Designing a minibinder against a CREG-like beta-barrel protein

Our target is a CREG-like beta-barrel domain-containing protein from Oceanospirillales, possibly just one domain of it.

Target sequence: MKKGELECEVRALLASQNLGLLSTYAPEGGDDKAAGFPFGSMVRFVIGQSEENKGMPIVMLSRIAEHSKHIALQNKVSLLVSGNVDTEKDAQQTARLTLLGEMEKLSLDTSPFQQDSEVYFQEFAETREYFQMLDFDFYRLKITKGRYIGGFARAHWLKAEQFA

Starting binder sequence: SDDEKTLVALGKAYKAGDPKKSKTQLEAEALQKIMKLYGDDSDKATEKINKFAERHPEYKEFFQTLIILLDIRFN

Here is the predicted structure of the unmutated complex.
Amino acid sequence: MKKGELECEVRALLASQNLGLLSTYAPEGGDDKAAGFPFGSMVRFVIGQSEENKGMPIVMLSRIAEHSKHIALQNKVSLLVSGNVDTEKDAQQTARLTLLGEMEKLSLDTSPFQQDSEVYFQEFAETREYFQMLDFDFYRLKITKGRYIGGFARAHWLKAEQFA
Amino acid sequence: SDDEKTLVALGKAYKAGDPKKSKTQLEAEALQKIMKLYGDDSDKATEKINKFAERHPEYKEFFQTLIILLDIRFN
Repeated sequence: MKKGELECEVRALLASQNLGLLSTYAPEGGDDKAAGFPFGSMVRFVIGQSEENKGMPIVMLSRIAEHSKHIALQNKVSLLVSGNVDTEKDAQQTARLTLLGEMEKLSLDTSPFQQDSEVYFQEFAETREYFQMLDFDFYRLKITKGRYIGGFARAHWLKAEQFA
Repeated sequence: SDDEKTLVALGKAYKAGDPKKSKTQLEAEALQKIMKLYGDDSDKATEKINKFAERHPEYKEFFQTLIILLDIRFN
């Protein structure tokens, strides 16, 4: 794949999707019912547009959700994003991207929070009231690396700087 | 009487419309009441809301929306 084409393909996948599989982990030996196992949950996301968070997934998570409890114990996670299945092709030709990184809470009353939470609210309008009235926080996935599979024999590792 | 009556009143406002509150605000208020009544016991909250939906089919859409919001909050 030519230089730049991979990054464009990955950006296009991320821009076209709003739902991903978040994998979290509670360390063995704690009180969490999932302790010692990876835990999967489906989360809605947008791509951050602030200078600090450009190209990073932004999610809104309840403080008491299982994945939020896991993140508070250790914050290394993955987010799997899949393209739409084309029924005219083998399902393994579907583009997919695993993002590896750290979930970090956005600090309230900062410019990145205000910019990136607004991106989220524009996509999911009802969540503005939920955030104002309930127990949700915003997080960024600070990308460390990614594994992109564009189809058969089209697997690539990406470095963090390739997502910005 | 206290938990069911409160949620039914919110369901009535939700269905009829409220000149001062959006449907989303009424949903969030209802979830705040559920959090106060049942805390972090999502199984109990879900059981109660399903029972209320069965008793009050005229507010079924409201109660189904609360189940979805509960699920988002816990999962």

All structures and binding effects here are computed predictions, and experiments might show something different.

With T24E and R73A in place, the binder is predicted to roughly match the starting design, our reference. On binder helix 2, E24 still lies against the target's E126 and E129 but leaves Y130. On helix 4, A73 gives up the salt bridge to target D135, keeps its backbone hydrogen bond to S62 and adds one to A65. The bridge may therefore be dispensable. We keep neither substitution.

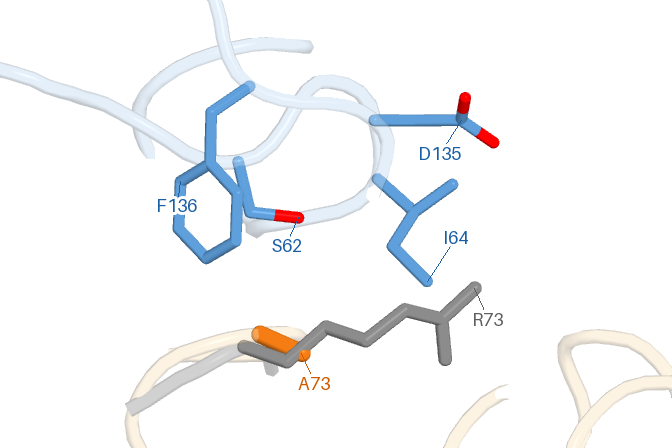
R73A beside target S62, I64, D135 and F136, with the old side chain gray, the new one orange and target residues blue. Each close-up shows one of several predicted models, with close polar atoms joined by dashes; the text follows the consensus of the predictions, so the two can differ.

The candidate with L31F and L69T shows poorer predicted binding. In the reference, these leucines rest on the target's L134 and Y130, respectively. A bulkier ring and a small polar side chain might each disturb that fit, but there is no reliable pose to tell us.

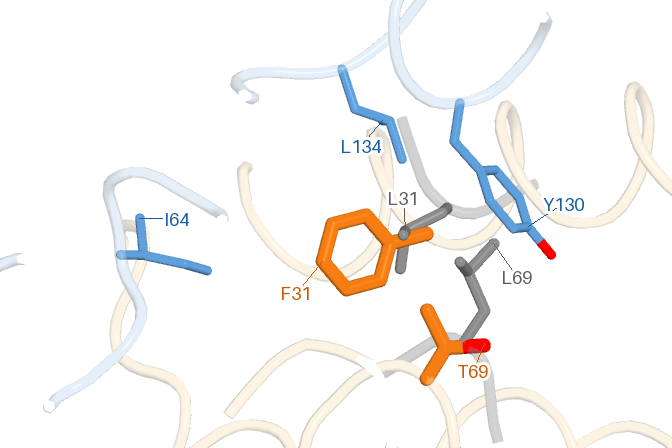
L31F and L69T with target I64, Y130 and L134.

Under L69I and R73K, the modelled interface becomes weaker. Lysine keeps the charge that arginine offers target D135, and isoleucine keeps a hydrophobic group for Y130. Conservative as they sound, they leave the binder's placement uncertain, so contacts cannot explain the loss.

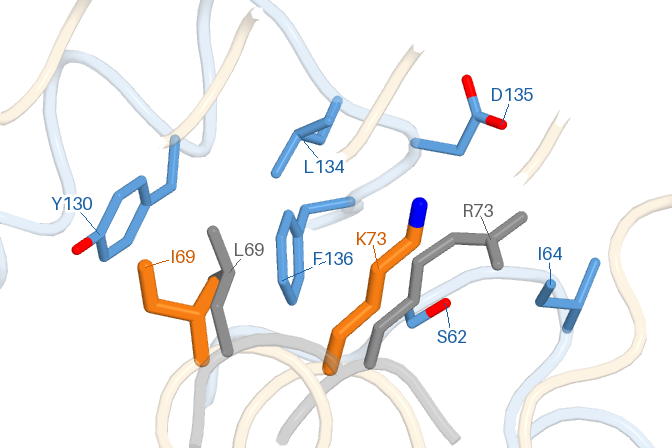
R73K and L69I with target S62, I64, Y130, L134, D135 and F136.

If we make E29L and R73M, the binder is expected to bind far better. L29, on helix 2, packs against target M133, which the glutamate only grazed. M73 trades the D135 salt bridge for contact with the target's L134 and F136, keeping the backbone bond to S62. Both replace charge with hydrophobic surface beside hydrophobic partners, a plausible source of the gain, though we cannot divide the credit. This becomes the reference.

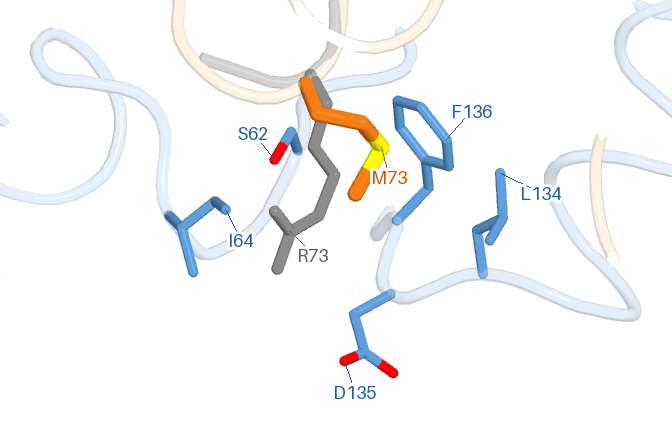
R73M with target S62, I64, L134, D135 and F136.

Q25Y and A28K together seem to hurt predicted binding badly. In the reference, Q25 meets the target's E129 and M133, while little A28 sits against M133 and L134. A long, charged lysine may not fit there, but without a trustworthy pose that remains a guess.

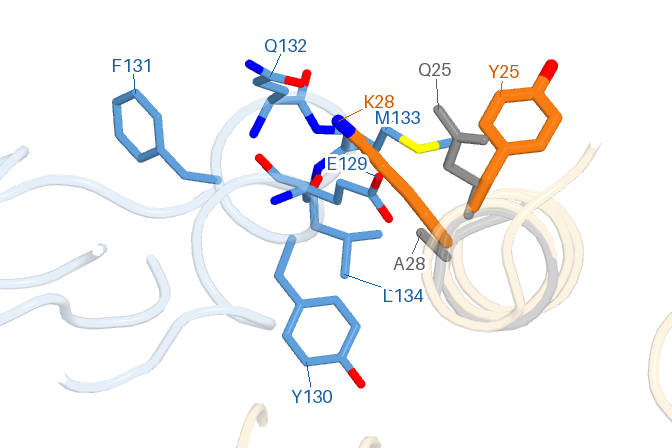
A28K and Q25Y, laid onto the earlier design's pose, with target residues E129 through L134.

With L29F and I72E, the binder underperforms the reference in the prediction. F29 scarcely reaches target M133, where leucine packed. On helix 4, E72 leaves the target's F136 and forms a salt bridge with R44. Apparently that charge pair does not repay the lost hydrophobic contact.

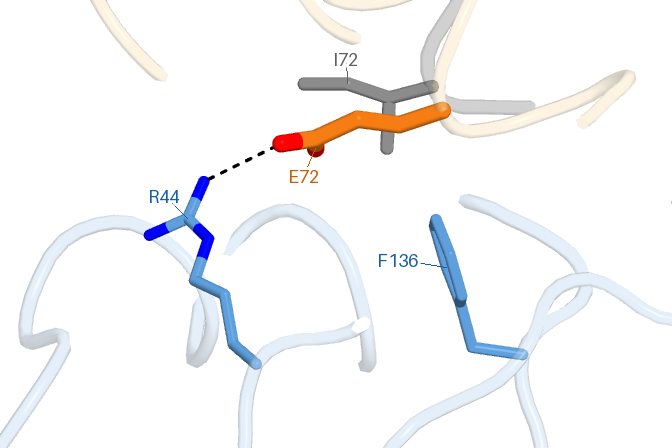
I72E with target R44 and F136.

The Q32W and L69I candidate shows much poorer computed binding. Q32, on helix 2, hydrogen-bonds to the backbone of target M133; tryptophan loses that bond and only brushes the surface. I69 holds the target's Y130 but not L134, which leucine also reaches in this reference. Binder I72 comes off F136 too, so the damage seems to spread.

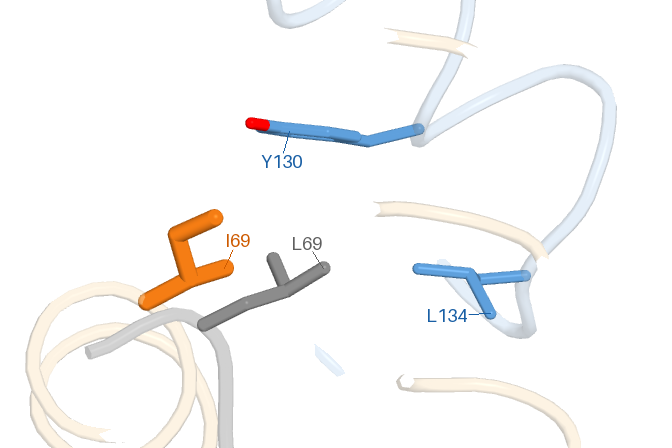
L69I with target Y130 and L134.

Under E27R and F74L, the interface is predicted to weaken. R27, on helix 2, keeps the hydrogen bond to target Y130 and adds a salt bridge to E126. L74, at the end of helix 4, stays on target I64 and gains a backbone bond to E66. These contacts hardly explain a decline, although binder I72 again loses F136.

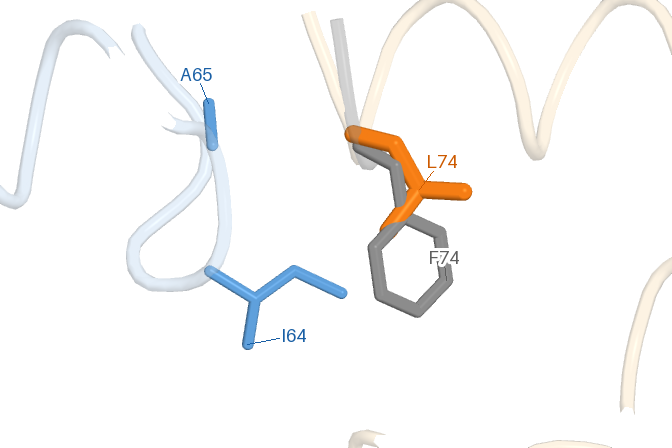
F74L with target I64 and A65.

If T24V and E27Y are made, we expect much worse binding. V24 retains the target's E129 and Y130 but drops E126. Y27 makes only glancing contact with Y130, where glutamate accepted a hydrogen bond. The binder's L69 and I72 also lose L134 and F136, suggesting that changes on helix 2 can unsettle helix 4.

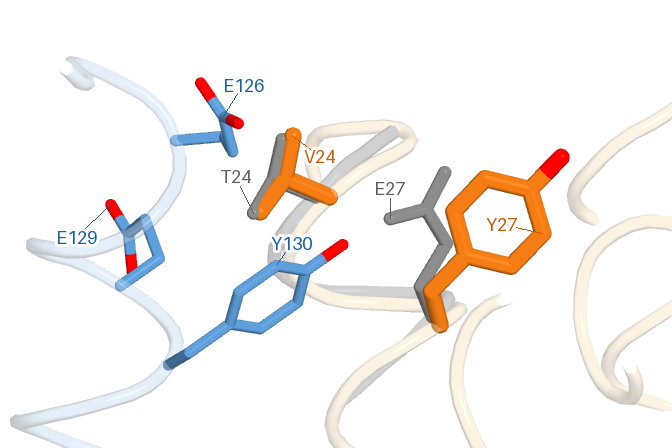
T24V and E27Y with target E126, E129 and Y130.

L69F with I72L appears very damaging to predicted binding. F69 touches target Y130 without reaching L134, and L72 finds no stable partner where isoleucine had F136. Both positions remain hydrophobic, so shape probably matters here as well.

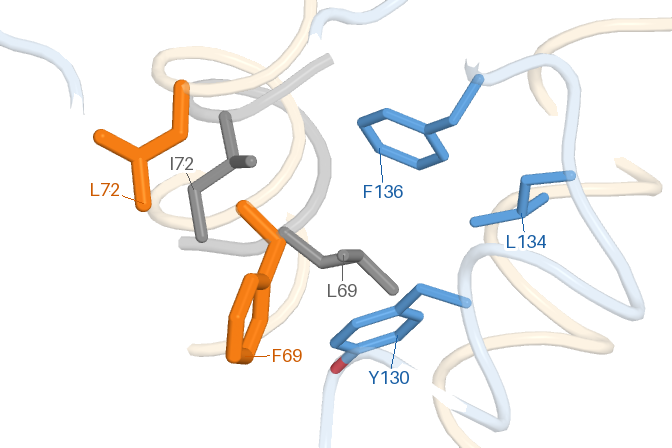
L69F and I72L with target Y130, L134 and F136.

With E27A and I72L in place, the modelled binder falls far short of the reference. Alanine cannot make the side-chain hydrogen bond to target Y130, and leucine has already missed F136 in the previous candidate. Either could contribute, but this pose is too uncertain to interpret.

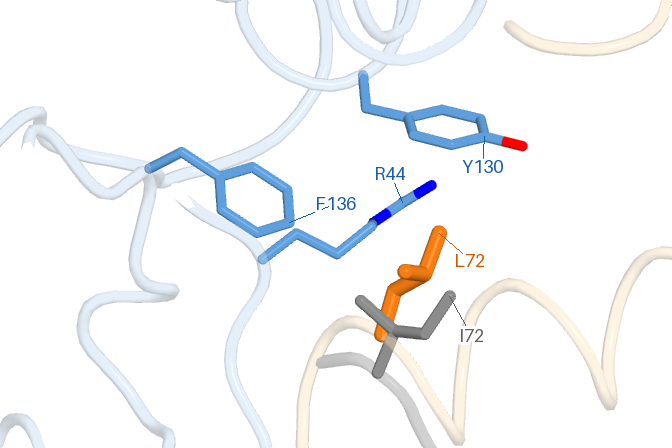
I72L with target R44, Y130 and F136.

The Q32K and M35R candidate shows far poorer predicted binding. K32 loses the hydrogen bond to the backbone of target M133. R35, also on helix 2, keeps methionine's contact with target I64 and adds a salt bridge to D135. Meanwhile, binder L69 and I72 slip off L134 and F136, losses that the new bridge apparently cannot offset.

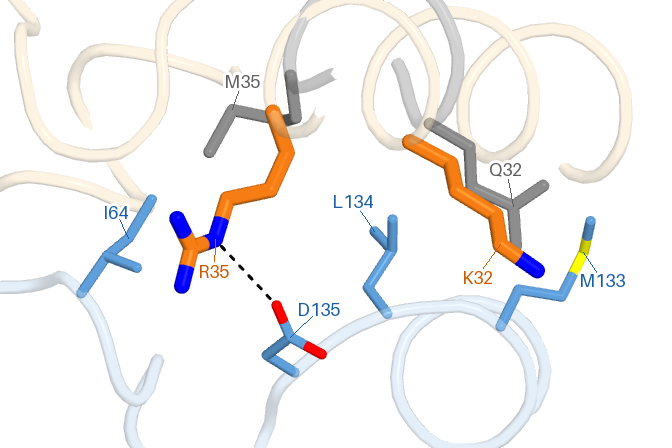
M35R and Q32K with target I64, M133, L134 and D135.

Under M35H and L69Q, the computed interface becomes much weaker. H35 only skims target I64, and Q69 keeps Y130 but loses L134. The binder's I72 and M73 also let go of F136 and L134, respectively. These more polar side chains probably suit the hydrophobic patch poorly.

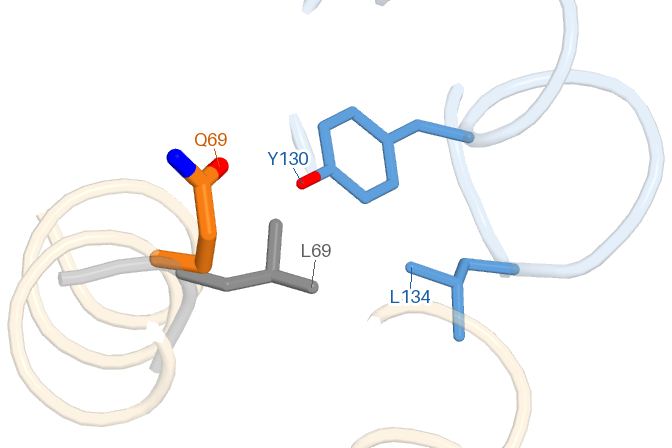
L69Q with target Y130 and L134.

If we make T24G and I72M, the binder is predicted to bind better. Glycine gives up most of threonine's contact with the target's E126, E129 and Y130, while M72 reaches Y130 as well as F136. Methionine's flexible, unbranched chain may fit between those rings better than the other residues tried there, though glycine could also contribute. We carry both forward as the reference.

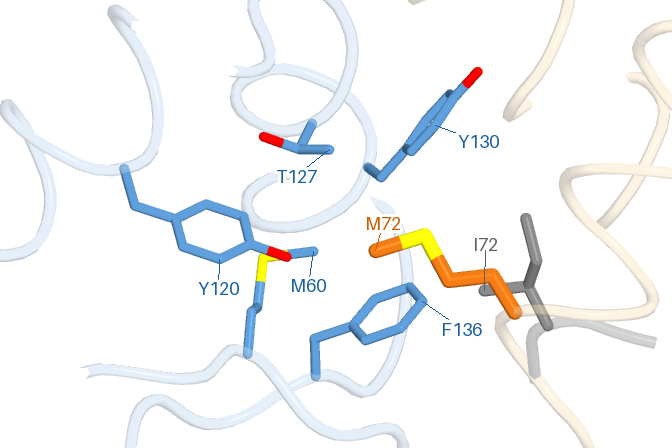
I72M with target M60, Y120, T127, Y130 and F136.

Q32M and L69W seem to reduce predicted binding sharply. M32 packs against target M133 and L134 but lacks glutamine's hydrogen bond. W69 spreads across the target's R44, E126, T127 and Y130, hydrogen-bonding to Y130, yet abandons L134. Binder A28 loses L134 as well. The large ring may gain its contacts at the expense of its neighbors' fit.

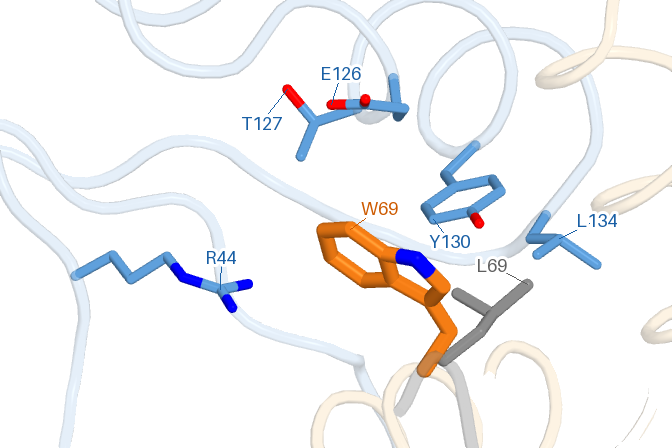
L69W with target R44, E126, T127, Y130 and L134.

With L69I and F74H, the binder is expected to trail the reference. Once more, I69 keeps target Y130 and loses L134. H74 still rests on target I64, although binder M73 no longer does. New hydrogen bonds from the binder's tail to the target backbone evidently do not compensate.

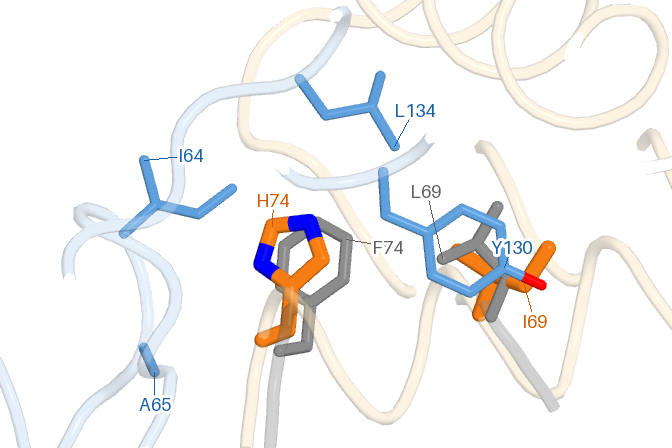
F74H and L69I with target I64, A65, Y130 and L134.

The G24R and L69P candidate shows much poorer modelled binding. R24 lies against the target's E126 and E129 without forming a salt bridge, and binder S22 loses its hydrogen bond to E129. P69 misses target L134, and since proline lacks a backbone NH, it may also distort helix 4.

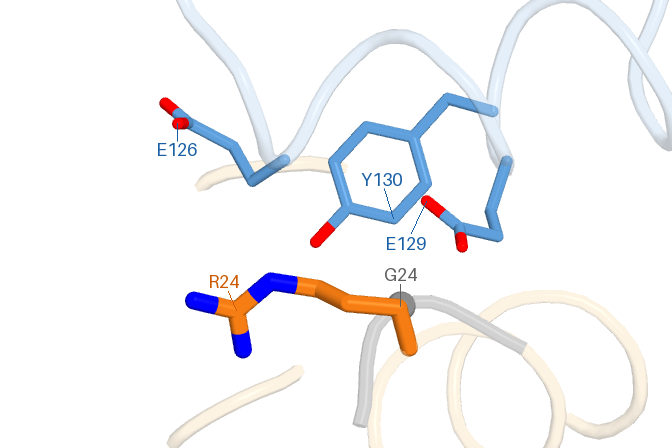
G24R with target E126, E129 and Y130.

Under Q25M and L31M, the interface is predicted to grow stronger. M25 leaves the target's charged E129 and keeps M133, a natural partner for a nonpolar chain. M31 holds target L134, as leucine did. Binder M73 gains a backbone bond to A65, while both it and M72 shed some packing, so contacts alone do not clearly explain the gain. We keep both substitutions.

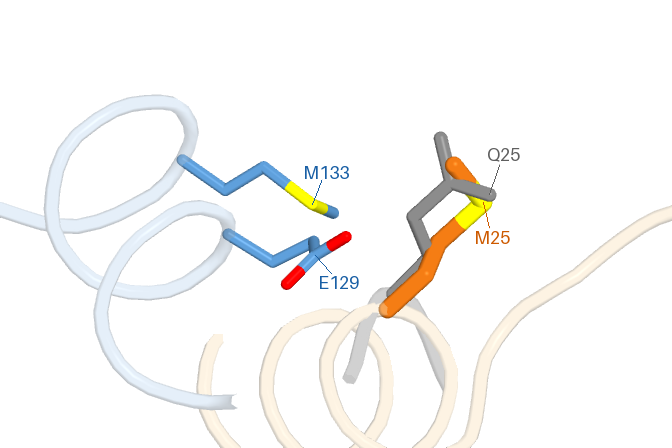
Q25M with target E129 and M133.

That candidate is the best overall. It carries T24G, Q25M, E29L, L31M, I72M and R73M, has a confidently modelled interface, and is predicted to bind far better than the starting design.

Final binder sequence: SDDEKTLVALGKAYKAGDPKKSKGMLEALAMQKIMKLYGDDSDKATEKINKFAERHPEYKEFFQTLIILLDMMFN

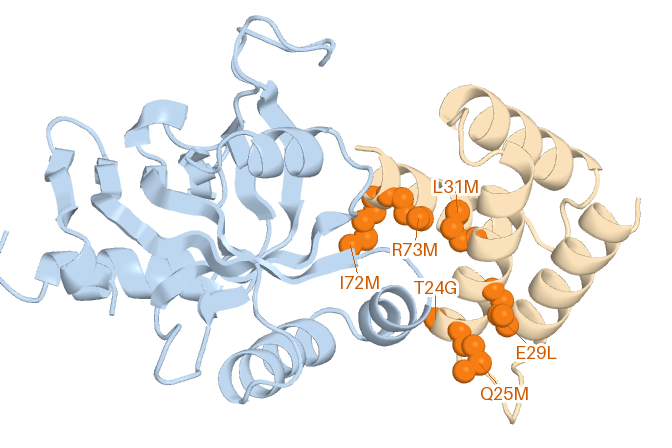
The final complex, with the target pale blue, the binder pale orange and side chains that differ from the start as orange spheres.

So what does this target want? The predictions favor hydrophobic side chains covering its Y130, M133, L134 and F136. From binder helix 2, that means M25 and L29 on M133, M31 on L134, and a small A28 against both. From helix 4, it means leucine at 69 bridging Y130 and L134, flexible methionines at 72 and 73 reaching F136, and F74 on I64. Position 24 can do without a side chain.

The favored design also has well-placed hydrogen bonds: binder S22 to target E129, E27 to Y130, Q32 to the backbone of M133, and the backbone of M73 to S62 and A65.

The predictions argue against replacing L69 or Q32, against new aromatic rings at the interface, and against chasing salt bridges at the cost of packing on the target's L134 and F136. Because the substitutions always come in pairs, these preferences are inferences from recurring patterns, and no single residue's effect is isolated.